Designing a minibinder against a DUF4365 domain-containing protein

The target was a DUF4365 domain-containing protein from a Chloroflexota bacterium, or possibly one domain of it: MEESPPIECTLTAADLRDRQGAWAKLLGSGLVDRDRVAGGIRLHAARGAGAALVELIDLERECCAWIQFKVTRDPIAGEVDVLLIAEGEGEEILAGMFVVG

The starting design was a helical minibinder of 94 residues: SRRRRERLRAFGRFFYRVGRTVYRQAKARGLSVEEVKERIRKMMLRFLMNASEEEQRQILAILRLVLRLVDEDPDVDFDAEEDRIVEEFVRLVQ

Modelled complex:
Amino acid sequence: MEESPPIECTLTAADLRDRQGAWAKLLGSGLVDRDRVAGGIRLHAARGAGAALVELIDLERECCAWIQFKVTRDPIAGEVDVLLIAEGEGEEILAGMFVVG
Amino acid sequence: SRRRRERLRAFGRFFYRVGRTVYRQAKARGLSVEEVKERIRKMMLRFLMNASEEEQRQILAILRLVLRLVDEDPDVDFDAEEDRIVEEFVRLVQ
């Protein structure tokens, strides 16, 4: 079956602006690595950035049903790993949103 | 230069196709023209969070062209218009 949630963002205009600012701050911190993986992308937060990453991922779950999020925390190292996976055309769109270059 | 224009074509084509994906899914759900345009706008604006200032201007340029396309013909064939819109984008931003 090809039944996937639609590729869309359900945020209001105001919430979208706030979301973009929060992501820009986190991704610009130098504490989050980004990689392309099969099916989507991986975000890895170093010590000190994990809570912010988890908080943003929780908000993204609410607006982006087409993305599957798998969060893994390492309490000893204080690090967080997140897999973002999408089907079909969503994979390339997702990779473009988070992985530059 | 030739390399810059090739990069701009690839850039414009990628975002044009993001618009195409969103358009097709929204139309299949029976959304109005204004709802389709809003979804396209929101999805493309998600890309600004990690874009340089130049790339942001370029994303907004291709977005404007895609939204105009949908306005002019709510039943537009995105595949048929792709090359024309991408070349218009390149001319606007080069």
């Amino acid at each position: 079956m090809e039944e996937s949630p639609p590729i869309e963002c359900t945020l209001t205009a105001a919430d979208l602006r706030d979301r973009q600012g929060a992501w820009a701050k986190l991704l610009g911190s130098g504490l989050v690595d980004r990689d392309r993986v099969a099916g989507g992308i991986r975000l890895h937060a170093a010590r000190g950035a994990g809570a912010a990453l988890v908080e943003l991922i929780d908000l993204e779950r609410e607006c982006c049903a087409w993305i599957q999020f798998k969060v893994t925390r390492d309490p000893i190292a204080g690090e967080v790993d997140v897999l973002l996976i999408a089907e079909g055309e969503g994979e390339e769109i997702l990779a473009g949103m988070f992985v530059v270059g | 230069s030739r390399r810059r224009r090739e990069r701009l074509r690839a850039f414009g084509r990628f975002f044009y196709r993001v618009g195409r994906t969103v358009y097709r899914q929204a139309k299949a759900r029976g959304l109005s023209v204004e709802e389709v345009k809003e979804r396209i706008r929101k999805m493309m604006l998600r890309f600004l969070m990690n874009a340089s200032e130049e790339e942001q201007r370029q994303i907004l340029a291709i977005l404007r062209l895609v939204l105009r396309l949908v306005d002019e013909d709510p039943d537009v064939d995105f595949d048929a218009e792709e090359d024309r819109i991408v070349e218009e984008f390149v001319r606007l931003v080069q």

The site on the target included a loop running from E3 to L11, a largely nonpolar surface formed by W23, W66, I93, G96, M97 and F98, and the acidic residues E8, E60 and E89. The binder met it with its first two helices. All structures and binding outcomes described here came from computation, and none was measured. Each design was built on the best one so far, the current lead, and compared with it.

The first design, L8Q/R46K, was predicted to bind more tightly. Binder position 8 made no lasting contact before or after. In helix 2, lysine 46 kept the arginine's salt bridge to target E60 and its packing against C9 and M97, exchanged L16 for C64, and added a backbone hydrogen bond to Q20. The slimmer cation may have suited this spot, though the two changes were not separated. Both were carried forward.

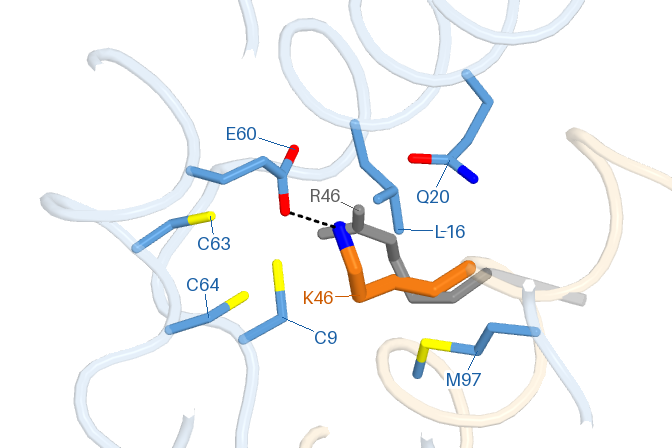
R46K beside target C9, L16, E60, C64 and M97, with the old side chain gray, the new one orange and target residues blue. These views use one predicted model apiece and draw its polar contacts as dashes; the text follows the consensus of the predictions, so the two can differ.

F47H/E55Q was favored by the calculation. The phenylalanine in helix 2 had rested on target I93, G96 and M97. Histidine, a ring with polar nitrogens, stayed against G96 and M97 and hydrogen-bonded to the I93 backbone, a plausible source of the gain. Binder F14 and M43 picked up packing while V18 and L45 lost some, and position 55 in helix 3 stayed off the interface. This design became the current lead.

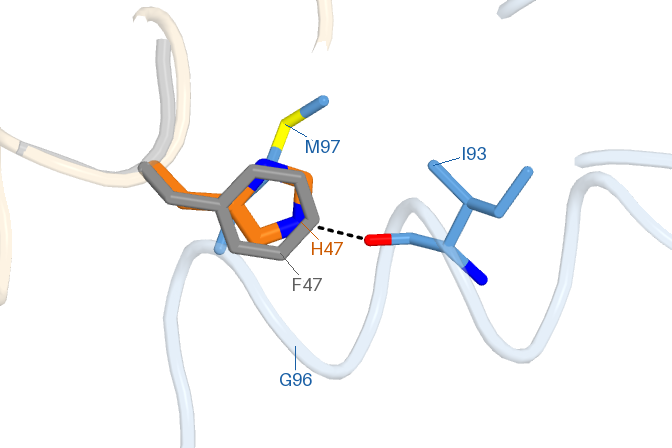
F47H beside target I93, G96 and M97.

V22F/N50H was strongly disfavored by the calculation, and no reliable complex emerged. Binder V22 had only grazed target I7, whereas N50, in helix 2, had hydrogen-bonded to target R34 and the F98 backbone. Either the added bulk at 22 or the loss of the amide at 50 could have been responsible.

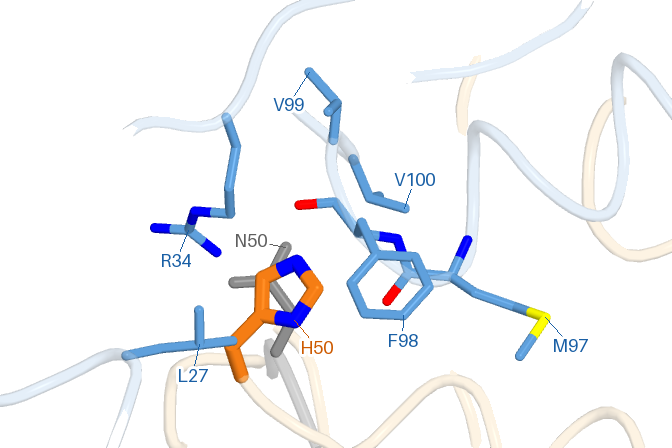
N50H near target R34, M97 and F98.

K46R/H47F, which restored the starting residues at both positions, was predicted to bind more weakly. Arginine kept the bridge to target E60, but phenylalanine could not hydrogen-bond to the target I93 backbone. The binder's new glutamines at 8 and 55 were evidently not enough to sustain the improvement.

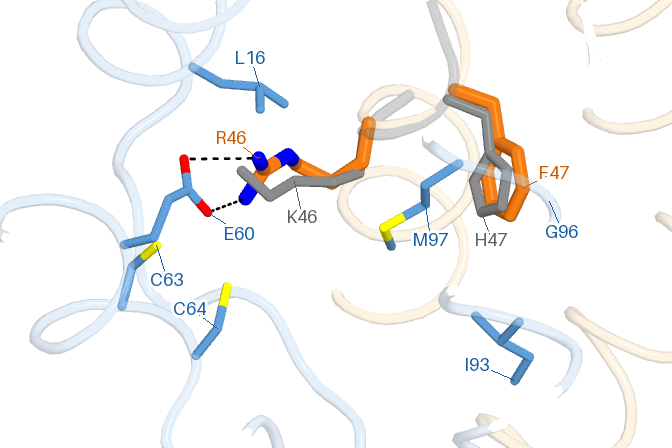
K46R/H47F with target E60, I93, G96 and M97.

V33T/K46R was expected to make little difference, so the current lead stood. Binder position 33 had no stable contact, and arginine again paired with target E60 while shifting from C64 to L16. Either cation therefore seemed acceptable at 46, which suggested that the previous loss owed more to position 47.

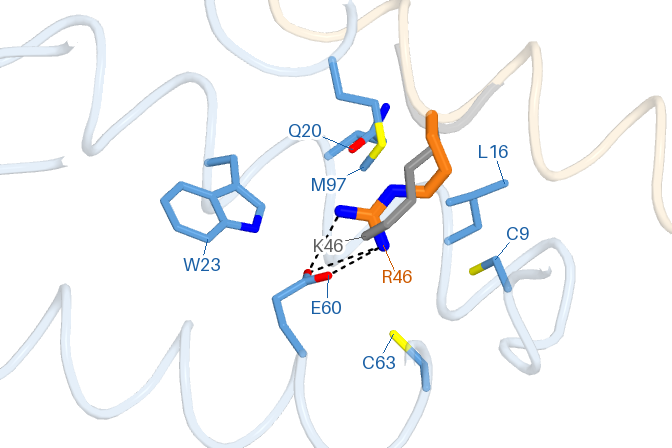
K46R with target C9, L16, Q20, E60 and M97.

A26Q/K46R was predicted to diminish binding. The glutamine in helix 1 gained a hydrogen bond to target E8, and arginine 46 behaved as before. However, binder R39 lost its packing on E8, and K42 its packing on target L16. The new bond may have come at the expense of existing contacts.

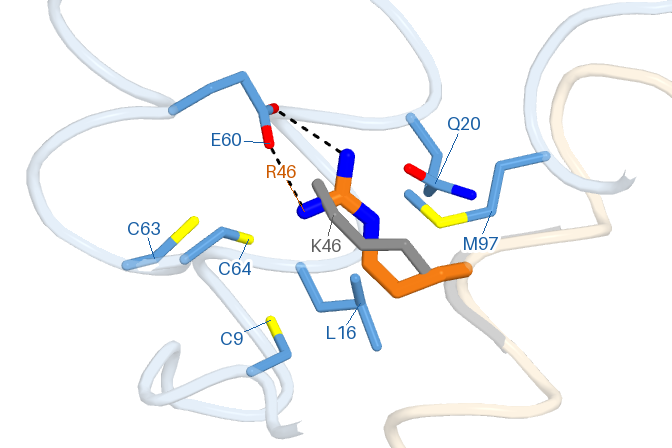
K46R among target C9, L16, E60, C64 and M97.

F14Y/Q25M, both in helix 1, was expected to hurt badly. Binder F14 had lain against target E92 and G96, but tyrosine found no steady partner. Q25 had hydrogen-bonded to the target I7 backbone, which a methionine side chain cannot do in the same way. The binder adopted another pose, with M25 against target C9, C64, W66, I93 and M97.

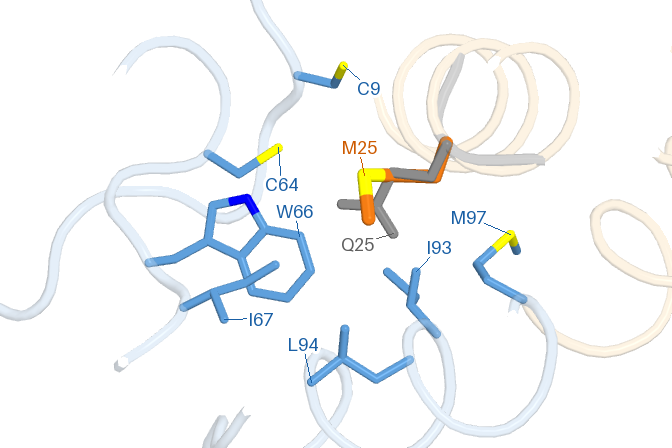
Q25M near target C9, C64, W66 and M97, with the old binder laid onto the new pose.

L45Q/M49L, in helix 2, was predicted to bind much more weakly. Binder M49 had reached across target Q20, W23, M97 and F98, while the shorter, branched leucine touched only Q20. Its neighbor N50 also lost its hydrogen bonds. Position 45 traded a backbone hydrogen bond to target Q20 for packing on L16. The lost methionine contacts were a likely cause, though not an isolated one.

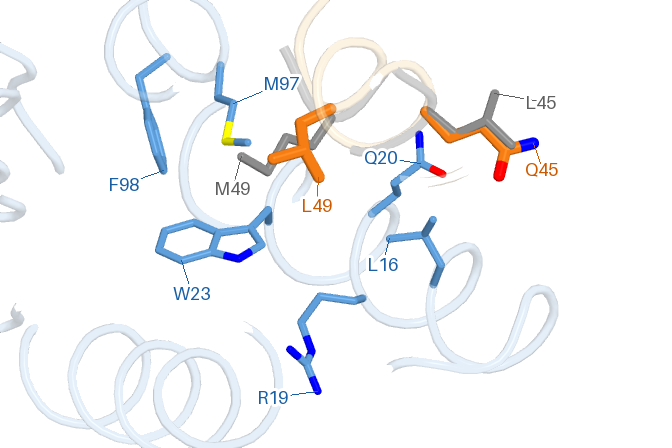
L45Q/M49L with target L16, Q20, W23, M97 and F98.

The calculation strongly disfavored K46R/H47V. Arginine held on to target E60, but valine retained only M97, giving up G96 and the bond to the I93 backbone. Since arginine had been tolerated alongside V33T, the small, nonpolar valine was the likelier problem.

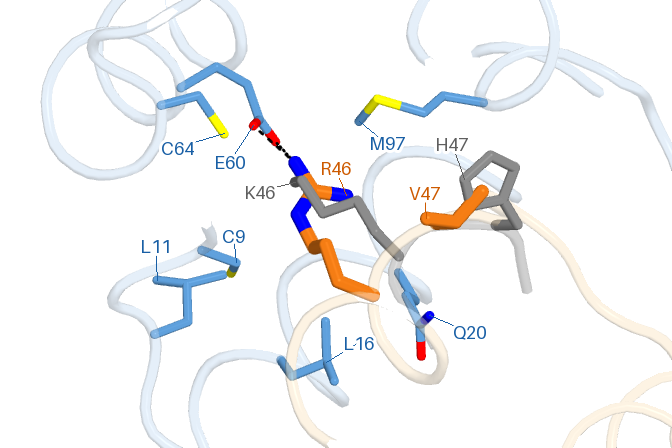
K46R/H47V beside target C9, L16, E60 and M97.

E38D/A61V left predicted binding about the same and was not kept. Neither binder position, in helices 2 and 3 respectively, engaged the target before or after. Binder F14 slipped off target G96, which suggested that this contact was dispensable.

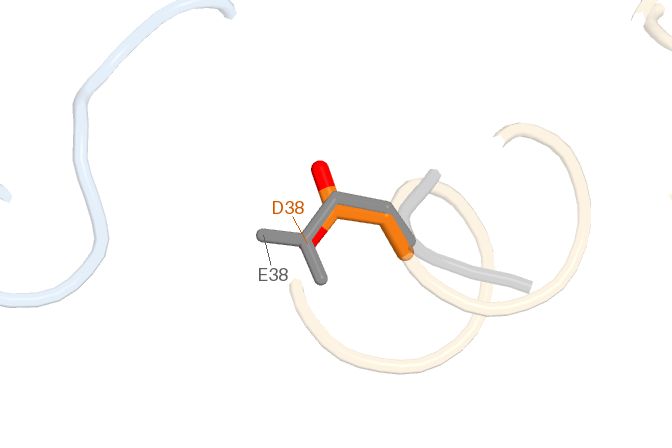
E38D, with no target residue near enough to be drawn.

H47Y/L48I was predicted to diminish binding sharply. Tyrosine preserved the hydrogen bond to the target I93 backbone and extended its packing to I93 and V100, while isoleucine loosened the leucine's contact with target Q20. Binder F14 and M43 also lost some packing. These contacts did not readily explain so large a drop, but keeping the hydrogen bond was not sufficient to prevent it.

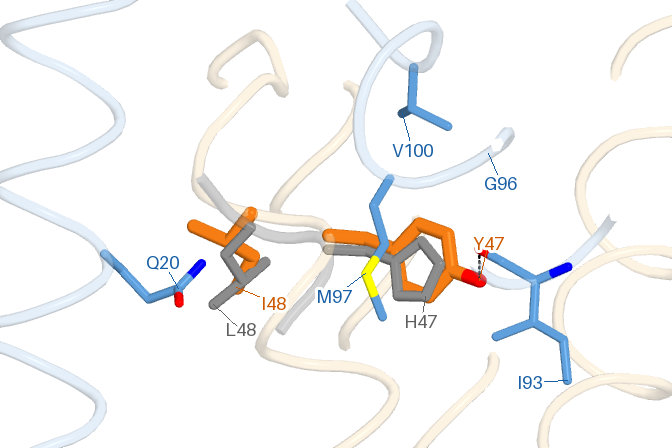
H47Y/L48I with target Q20, I93, G96, M97 and V100.

Much weaker binding was predicted for K42Y/H47L. In helix 2, K42 had hydrogen-bonded to the target backbone at C9 and L11, whereas tyrosine leaned on T12 and A13. Leucine 47, which has no polar group, kept only target M97, and binder M49 lost part of its packing. Both changes removed bonds to the target backbone, so both may have contributed.

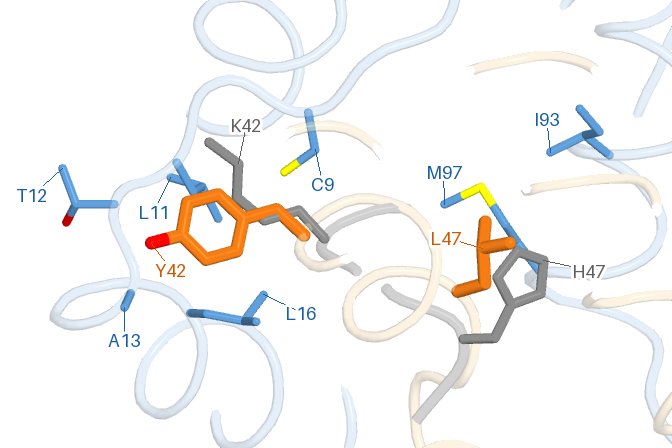
K42Y/H47L with target C9, L11, T12, A13, I93 and M97.

R29V/K46E was expected to hurt severely, and the binder could not be placed with confidence. R29, in helix 1, had held the target loop through a salt bridge to E3, a hydrogen bond to the S4 backbone and packing on P6. Valine offered no such polar chemistry, and glutamate at 46 would probably have repelled target E60.

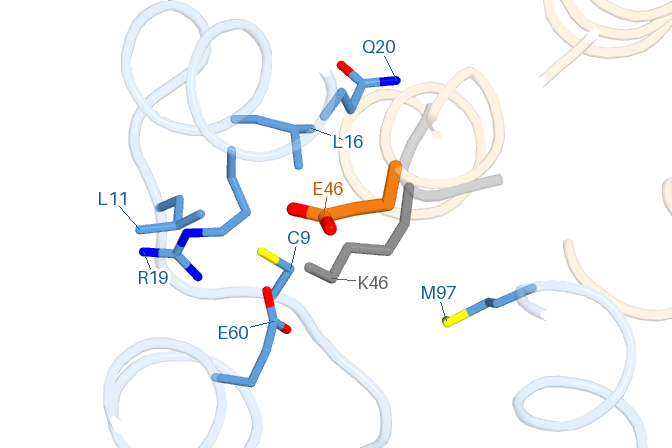
K46E near target R19, E60 and M97, with the variant laid onto the earlier design's pose.

L48E/M49Q was heavily disfavored by the calculation and gave no dependable arrangement of the two proteins. Both original side chains had touched target Q20, and M49 had also covered W23, M97 and F98. Burying polar replacements there would presumably have cost their interactions with water for little return.

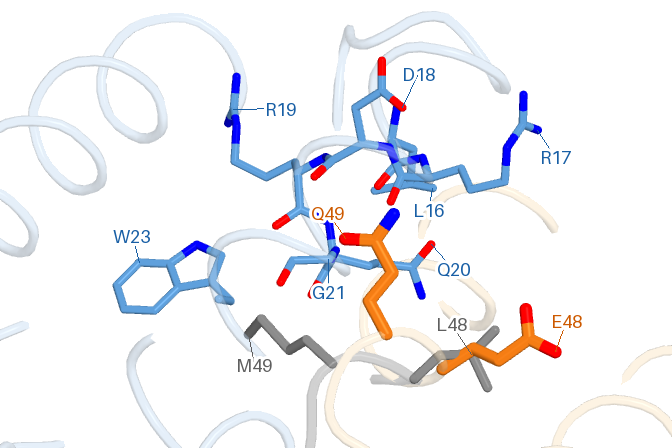
L48E/M49Q near target L16, R19, Q20 and W23, with the variant laid onto the earlier design's pose.

Q25M/R39I was predicted to bind far more weakly. It removed the hydrogen bond from binder Q25 to target I7 and the salt bridge from R39 to target E8. The pose shifted, placing M25 near target W66 and I39 on target G96 and M97. Both designs containing Q25M had moved, which suggested that polar contacts with the loop helped to position the binder.

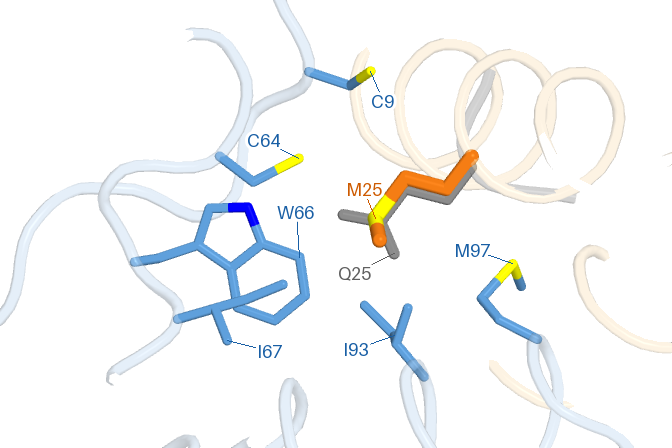
Q25M by target C9, C64, W66 and M97, with the old binder laid onto the new pose.

T21H/H47N was expected to hurt greatly, and its binding mode was left uncertain. T21, in helix 1, had hydrogen-bonded to target E89 and nestled against I93, where histidine may have been too large. Asparagine at 47 could still donate a hydrogen bond in principle, but it had no ring to lay against target G96 and M97.

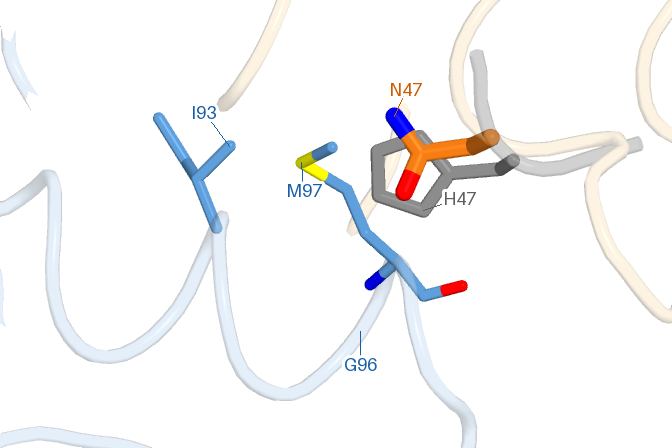
H47N beside target I93, G96 and M97.

K42Y/L48T was predicted to diminish binding substantially. Tyrosine spread over target L11, T12, A13 and L16 and bonded to the A13 backbone, but the lysine's bonds to C9 and L11 were gone. The smaller threonine scarcely reached target Q20. Broader aromatic packing apparently did not make up for these losses.

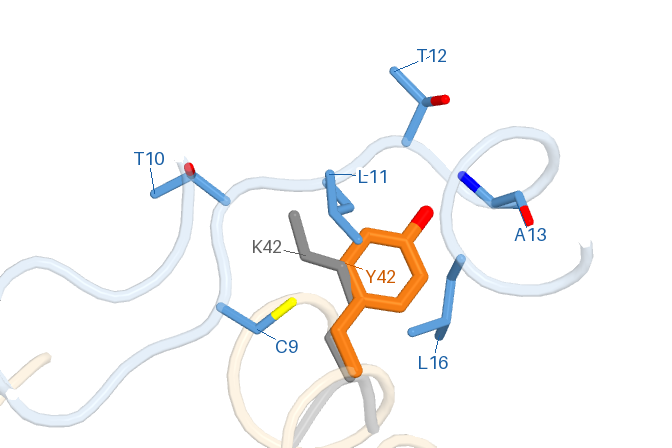
K42Y along target C9, L11, T12, A13 and L16.

L45K/K46L was strongly disfavored by the calculation. Binder position 45 kept its backbone hydrogen bond to target Q20. Leucine 46 packed against target C9, L16 and M97 but could not pair with E60. The missing salt bridge was a reasonable explanation, although the new charge at 45 might also have mattered.

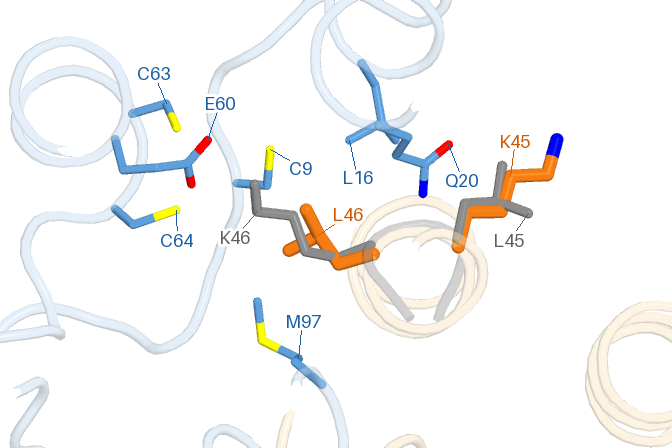
L45K/K46L with target C9, L16, Q20, E60 and M97.

The best design overall was the second, which carried L8Q/R46K/F47H/E55Q. It had a confidently modelled interface and was predicted to bind much more tightly than the starting design: SRRRRERQRAFGRFFYRVGRTVYRQAKARGLSVEEVKERIRKMMLKHLMNASEEQQRQILAILRLVLRLVDEDPDVDFDAEEDRIVEEFVRLVQ

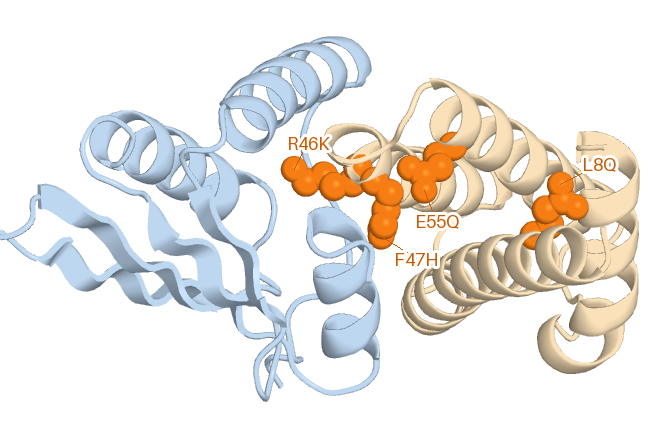
The final complex, with the target pale blue, the binder pale orange and the side chains that differ from the start as orange spheres.

Taken together, the predictions favored a binder whose second helix combined nonpolar packing with well-placed polar groups, although the paired changes left each residue's role an inference. Position 46 called for a positive charge facing target E60, with lysine in the best design and arginine tolerated in one setting. Position 47 did best with histidine, which both covered target G96 and M97 and bonded to the I93 backbone. A flexible methionine at 49 suited target W23, M97 and F98, flanked by leucine at 48 and a hydrogen-bonding asparagine at 50, while binder M43 packed against the target loop, W66 and I93.

Around this core, the predictions favored keeping binder Q25, R29, R39 and K42 as polar partners for the target loop, and a small hydrogen-bonding T21 by target E89. They argued against removing or reversing the charge at 46, replacing the histidine at 47, putting branched or polar residues at 49, and trading the polar contacts along the loop for hydrophobic ones.